One lysine on a target helix stands out at this site: three residues of the binder's CDR1 loop meet it at once. The target is an excisionase family DNA binding domain-containing protein from Fusobacterium, and the binder is a 116-residue nanobody. Every structure and outcome here is computed, and none has been confirmed by experiment.

Target sequence: MLEKYPDILKVPEISQILRIGIQKVYKLLKSGEIKNKKIGNLYFISKEDLIKYIRGNKTKNSSSLSIKEKRDESKI

Starting nanobody: EVQLVESGGGLVQAGGSLRLFCAASGFDADIYNMAWLRQAPGKRREWVALIDFLDGTEYADSVKDRFTISRDNAKNTVSLQMNSLKPEDTAIYFCARLRKGRIDLWGQGTQVTVSS

The predicted pose of the binder on its target:
């Protein structure tokens, strides 16, 4: 899927990739949750930084709740 | 200041329903993974429900099909609808914000007591 996108992404592309609204994309970029560069009013995001954000914030499945219940707190 | 404030707890008879609310201040909750946890007397804190930043939901087996987590982005809140309540659901319920699989912000909690 990401192979058809350029290495530097803009807001509409991120909206399409994540299947979220444009307003939510702007919230993510303004908050700094996705690393980006702003030039004037335009946001530019590397494909690599989008992938890092997705991997760091996507829950795996329903077992994530049971993993967080384990006594080994260092894994949180 | 960023904070989470839970509300909607109380005393309810078994088989009843309650809706909990979690108000977020100082940040936009809809871009974060958000969760409800609970802690019963003498027990460890356990996960109850999660809503991820893509609005996918997950539930602990003990509450599946009885509890529903949802967002209200206009009010910047996360809710937990609790149906068919049982005495074993008695606990303090906490709202939490997650980043990279870790909780980085807690609320104060709201007490839910289910009488038989």
């Amino acid at each position: 899927m990401l192979e058809k996108y350029p290495d530097i992404l803009k807001v509409p592309e991120i909206s399409q990739i994540l299947r979220i609204g444009i307003q939510k994309v702007y919230k993510l970029l303004k908050s700094g949750e996705i690393k980006n560069k702003k030039i004037g009013n335009l946001y530019f995001i590397s494909k690599e930084d989008l992938i890092k954000y997705i991997r760091g914030n996507k829950t795996k499945n329903s077992s994530s709740l049971s993993i967080k219940e384990k006594r080994d707190e260092s894994k949180i | 200041e960023v904070q989470l404030v839970e509300s909607g707890g109380g005393l309810v008879q078994a088989g009843g329903s309650l809706r909990l609310f979690c108000a977020a201040s100082g940040f936009d909750a809809d871009i974060y993974n958000m969760a409800w946890l609970r802690q019963a007397p003498g027990k460890r804190r356990e996960w109850v429900a999660l809503i991820d930043f893509l609005d996918g939901t997950e539930y602990a087996d003990s509450v599946k099909d009885r509890f529903t987590i949802s967002r209200d982005n206009a009010k910047n809140t996360v809710s937990l609808q609790m149906n068919s309540l049982k005495p074993e659901d008695t606990a303090i319920y906490f709202c939490a914000r997650l980043r990279k699989g870790r909780i980085d912000l807690w609320g104060q909690g709201t007490q839910v007591t289910v009488s038989s």

Numbering runs sequentially along each chain, without an antibody scheme. That lysine is target Lys27, which touches binder Asp28 and Ile31 and forms a salt bridge with Asp30. Each mutant is built on, and compared with, the incumbent, the best design so far.

## Mutant 1: position 31

With lysine in place of Ile31, the nanobody is predicted to be an inferior binder. Isoleucine rests against target Lys24, Lys27 and Leu28, whereas the mutant cannot be placed reliably. A positive charge between two lysines is plausibly repelled, and Ile31 stays.

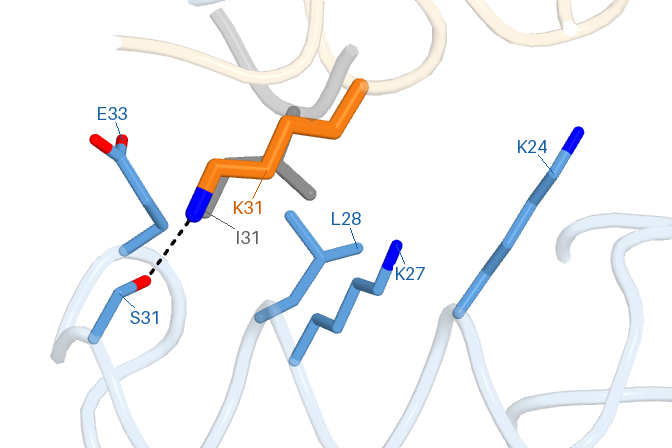
Lysine (orange) in place of Ile31 (gray), with target Lys24, Lys27 and Leu28 (blue). The close-ups each come from a single predicted structure, whose polar contacts are dashed; the discussion ignores those that don't recur across predictions.

## Mutant 2: position 58

After glutamine goes in place of Glu58, the nanobody is expected to bind much as before. This CDR2 position trades contact with target Asn61 and Ser62 for a hydrogen bond to Thr59, and the pose shifts. The changes appear to balance, so the incumbent stands.

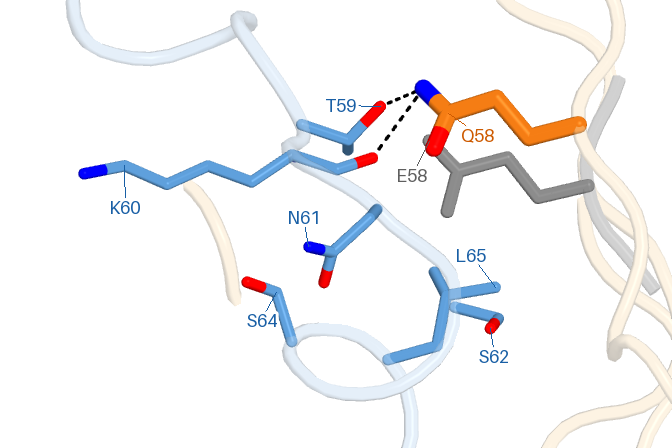
Glutamine in place of Glu58, with target Thr59, Asn61 and Ser62.

## Mutant 3: positions 54 and 56

Introducing threonine in place of Leu54 and asparagine in place of Gly56 raises predicted binding. Leucine only grazes target Leu18 and Ile20; in the shifted pose, threonine and binder Phe53 both settle against Ile20. Position 56 has no consistent partner before or after. The pair shares the credit, and both mutations carry forward.

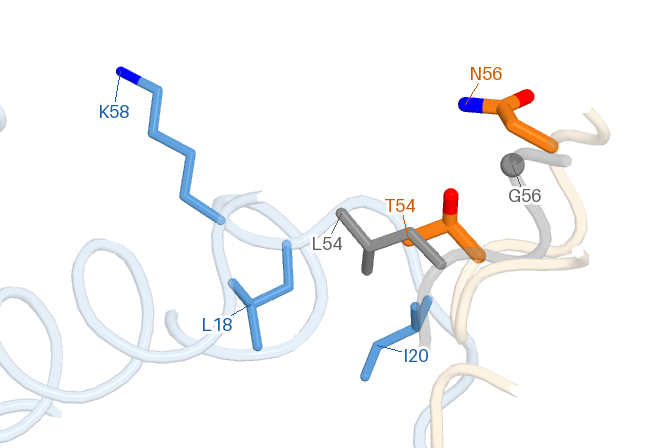
Threonine in place of Leu54 and asparagine in place of Gly56, with target Leu18, Ile20 and Lys58.

## Mutant 4: position 58

Put simply, proline in place of Glu58 makes the modelled binder stick more tightly. Glutamate hydrogen-bonds to target Ser62 in the incumbent, while proline lies against Thr59, Ser62 and Leu65. As the pose moves, binder Asp28 and Asp52 gain salt bridges to target Lys27 and Lys58, respectively. Proline restricts the backbone and may set up CDR2 for binding. It is kept.

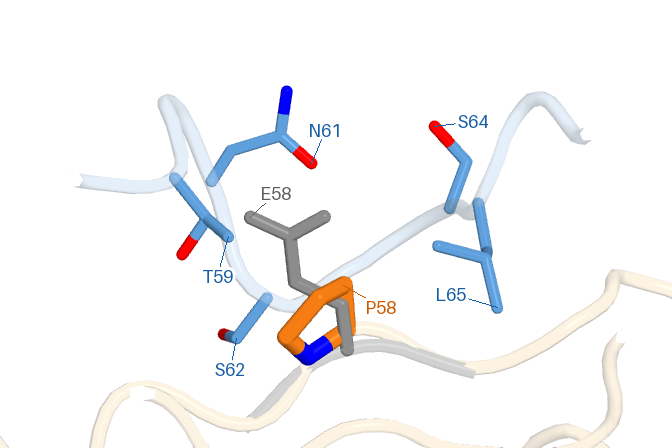
Proline in place of Glu58, with target Thr59, Ser62 and Leu65 and the old binder overlaid on the new pose.

## Mutant 5: positions 59 and 99

With phenylalanine in place of Tyr59 and glycine in place of Arg99, the prediction is a poorer binder. Position 59 retains its backbone hydrogen bond to target Leu65, but glycine cannot form arginine's salt bridge to target Glu33. That loss is the likelier cause, though it is not isolated. Neither mutation is kept.

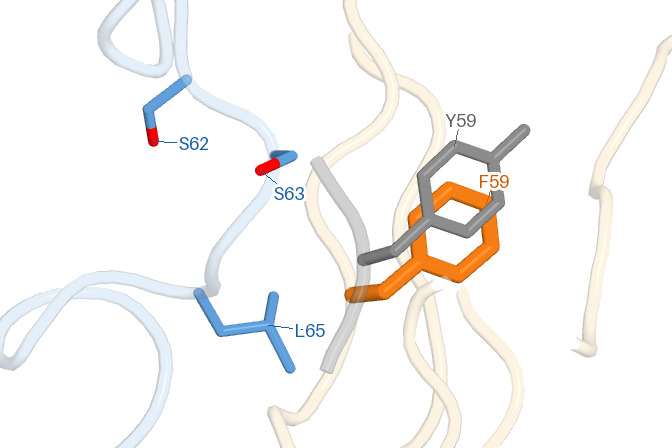
Phenylalanine in place of Tyr59, with target Ser62, Ser63 and Leu65.

## Mutant 6: positions 30 and 52

After glutamines go in place of Asp30 and Asp52, the nanobody is expected to bind far more loosely. Position 30 still touches target Lys24 and Lys27 but loses its salt bridges. Position 52 gives up its bridge to target Lys58 and its hydrogen bonds to Thr59. Negative charge probably matters at one or both positions, and both aspartates stay.

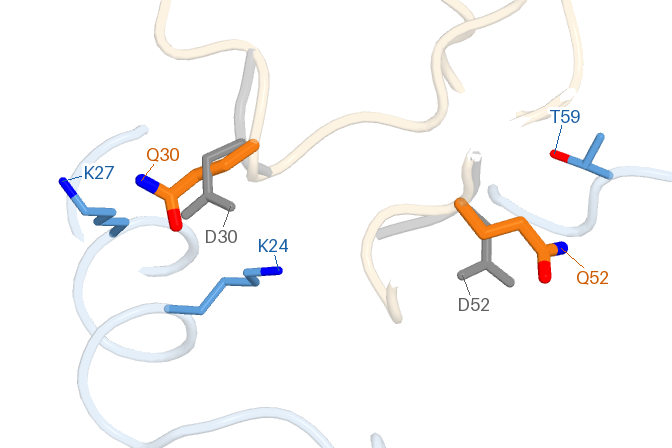
Glutamines in place of Asp30 and Asp52, with target Lys24, Lys27 and Thr59 and the old binder overlaid on the new pose.

## Mutant 7: positions 28 and 99

Introducing histidine in place of Asp28 and isoleucine in place of Arg99 sharply lowers predicted binding. The original residues form salt bridges with target Lys27 and Glu33, respectively, and the mutant finds no dependable binding mode. Removing charge pairs from two loops may leave it poorly anchored. The incumbent stands.

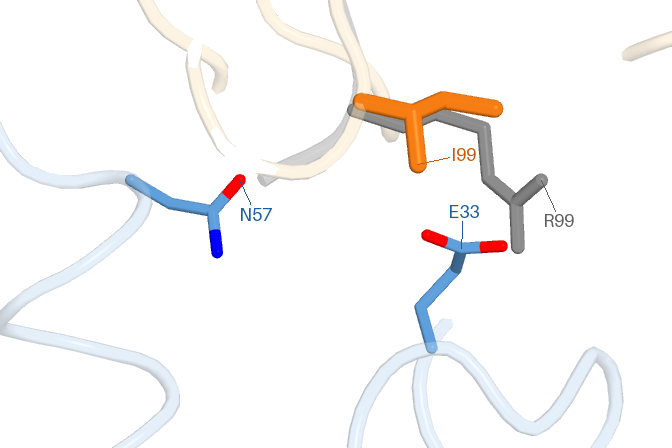
Isoleucine in place of Arg99, overlaid on the earlier pose, with target Glu33 and Asn57.

## Mutant 8: position 50

Tryptophan in place of Leu50 makes the modelled binder stick much less tightly. Leucine merely brushes target Thr59, while tryptophan presses on Thr59 and Leu65. However, the pose shifts, and binder Asp52 and Asn56 lose hydrogen bonds to target Thr59. The large ring seems to displace better interactions, so it is dropped.

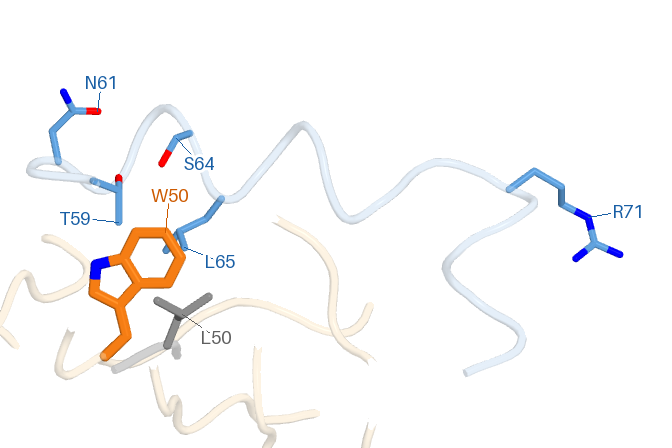
Tryptophan in place of Leu50, with target Thr59 and Leu65.

## Mutant 9: position 58

With tyrosine in place of Pro58, the nanobody is predicted to be a far inferior binder. Tyrosine meets the same target residues, Thr59, Ser62 and Leu65, yet binder Asp52 loses its bonds to target Lys58 and Thr59. This suggests that proline contributes through loop shape, and it stays.

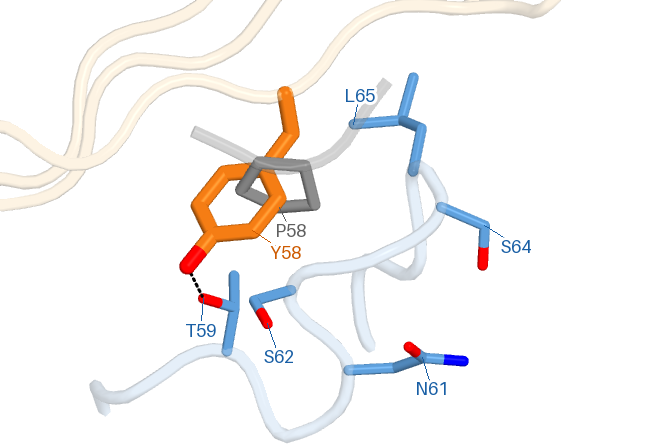
Tyrosine in place of Pro58, with target Thr59, Ser62 and Leu65.

## Mutant 10: position 50

After valine goes in place of Leu50, computed binding is about the same. Both side chains hardly reach target Thr59, although binder Trp47 now loses contact with target Leu65. A smaller aliphatic residue seems acceptable, but without a gain Leu50 remains.

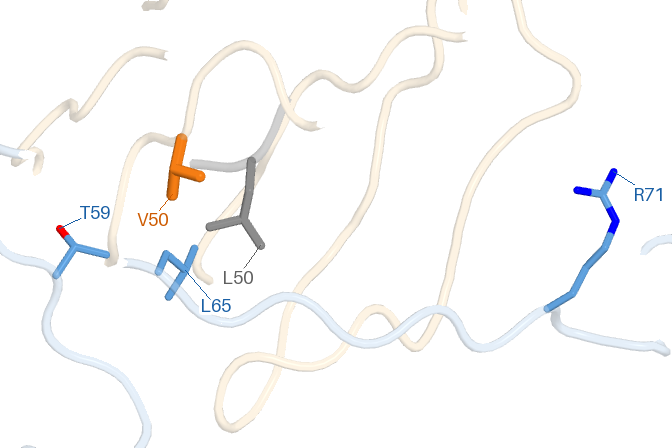
Valine in place of Leu50, with target Thr59 and Leu65.

## Mutant 11: position 56

Introducing leucine in place of Asn56 leaves predicted binding essentially intact. In the incumbent, asparagine hydrogen-bonds to target Thr59; leucine leans on that residue instead. Threonine offers both a hydroxyl and a methyl group, which may explain why either partner serves. Asn56 remains.

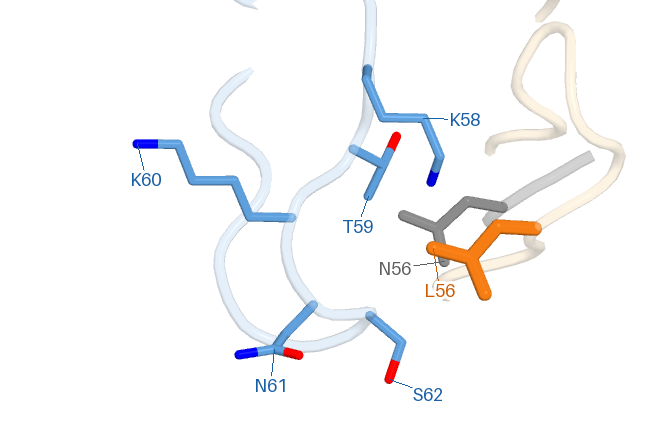
Leucine in place of Asn56, with target Lys58, Thr59 and Lys60.

## Mutant 12: positions 58 and 103

Isoleucine in place of Pro58 and proline in place of Ile103 make the modelled binder stick far less tightly. Position 58 leaves its partners and only skims target Ser66, position 103 lets go of target Glu73, and binder Asp28 and Asp52 lose their salt bridges. Either mutation could distort a loop, and both are dropped.

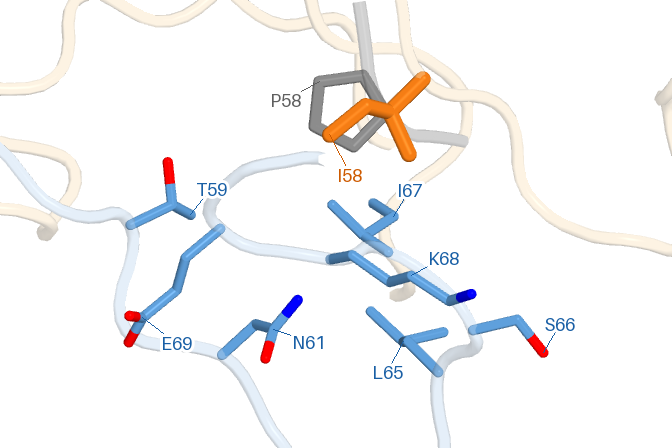
Isoleucine in place of Pro58, with target Thr59, Leu65 and Ser66.

## Mutant 13: position 54

With leucine back in place of Thr54, the prediction is a much poorer binder. In the incumbent, threonine touches target Ile20 and hydrogen-bonds to target Lys58. Leucine makes only glancing contact with Leu18 and Ile20, and the shifted binder loses the salt bridges of Asp28 and Asp52. This reversion isolates threonine's value in the current design, probably owed to its hydroxyl and small size. Thr54 stays.

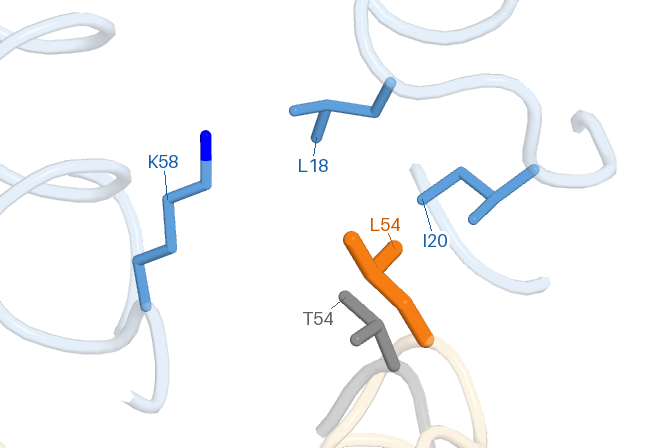
Leucine in place of Thr54, with target Leu18, Ile20 and Lys58.

## Mutant 14: position 55

After glutamine goes in place of Asp55, the nanobody is expected to bind more loosely. Both residues scarcely touch target Lys24, so local contacts do not explain the result. Farther away, binder Tyr59 loses its backbone bond to target Leu65. Asp55 stays.

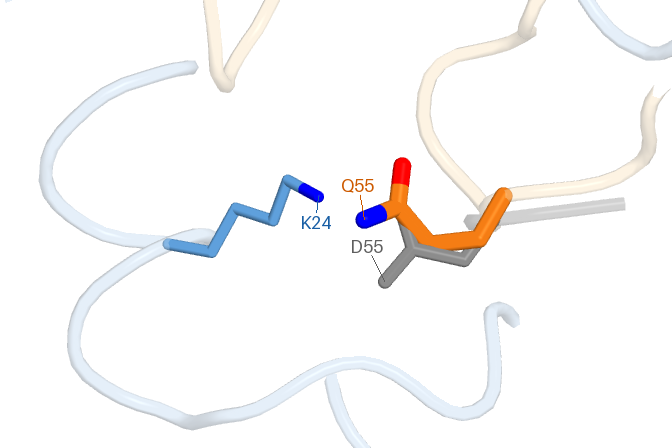
Glutamine in place of Asp55, with target Lys24.

## Mutant 15: position 50

Introducing asparagine in place of Leu50 greatly lowers predicted binding. Contact with target Thr59 remains marginal, while binder Tyr59 loses its backbone bond to target Leu65. Taken with tryptophan and valine, this suggests that a modest hydrophobic side chain here supports CDR2. Leucine is retained.

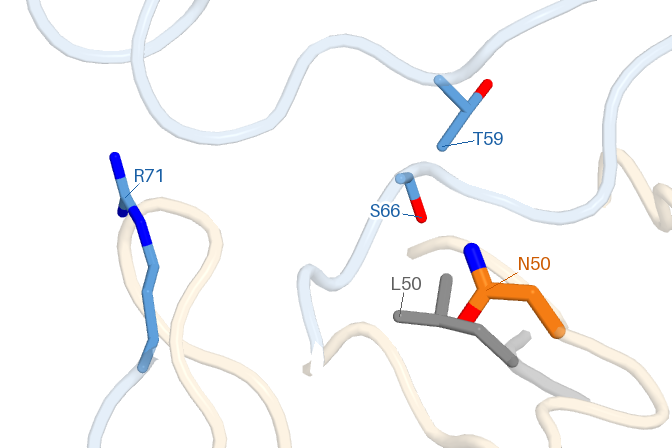
Asparagine in place of Leu50, with target Thr59 and Ser66.

## Mutant 16: position 100

Put simply, tryptophan in place of Lys100 makes the modelled binder stick more tightly. This CDR3 position keeps its backbone hydrogen bond to target Asn57, and the ring adds contact with target Lys52, Tyr53 and Gly56. It plausibly covers helix surface that lysine leaves unused. The mutation is kept.

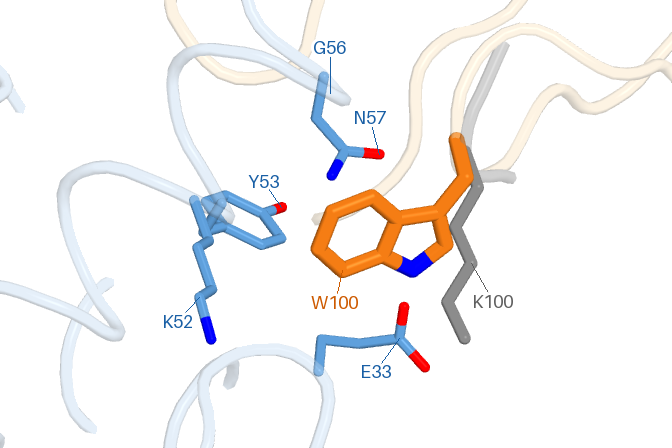
Tryptophan in place of Lys100, with target Lys52, Tyr53, Gly56 and Asn57 and the old binder overlaid on the new pose.

## What this target wants

The best design is mutant 16, carrying Thr54, Asn56, Pro58 and Trp100. It is predicted to bind far better than the starting nanobody, with a confidently modelled interface.

Final nanobody: EVQLVESGGGLVQAGGSLRLFCAASGFDADIYNMAWLRQAPGKRREWVALIDFTDNTPYADSVKDRFTISRDNAKNTVSLQMNSLKPEDTAIYFCARLRWGRIDLWGQGTQVTVSS

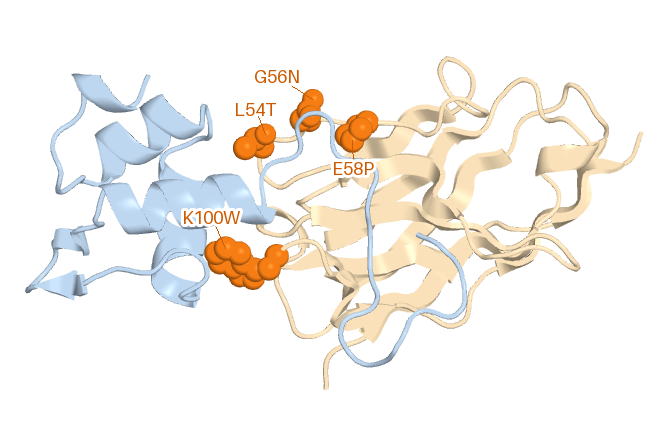
The final complex, with the target pale blue, the binder pale orange and the mutated side chains as orange spheres.

The predictions favor complementary charges: binder Asp28 and Asp30 facing target Lys27, Asp52 facing target Lys58, and Arg99 facing target Glu33, although these are tested only in double mutants. They also favor hydrophobic contact, from binder Ile31 on target Lys27 and Leu28 and from Trp100 on the helix around target Tyr53. Binder Phe53 makes broad contact too, but is never varied.

In CDR2, the predictions prefer proline at 58, small polar threonine at 54, aspartate at 55 and leucine or valine at 50, while 56 accepts asparagine or leucine. They argue against positive charge at 31, neutralizing the salt bridges, a bulky or polar residue at 50, and any contact gained at the expense of Asp52's hold on target Lys58 and Thr59.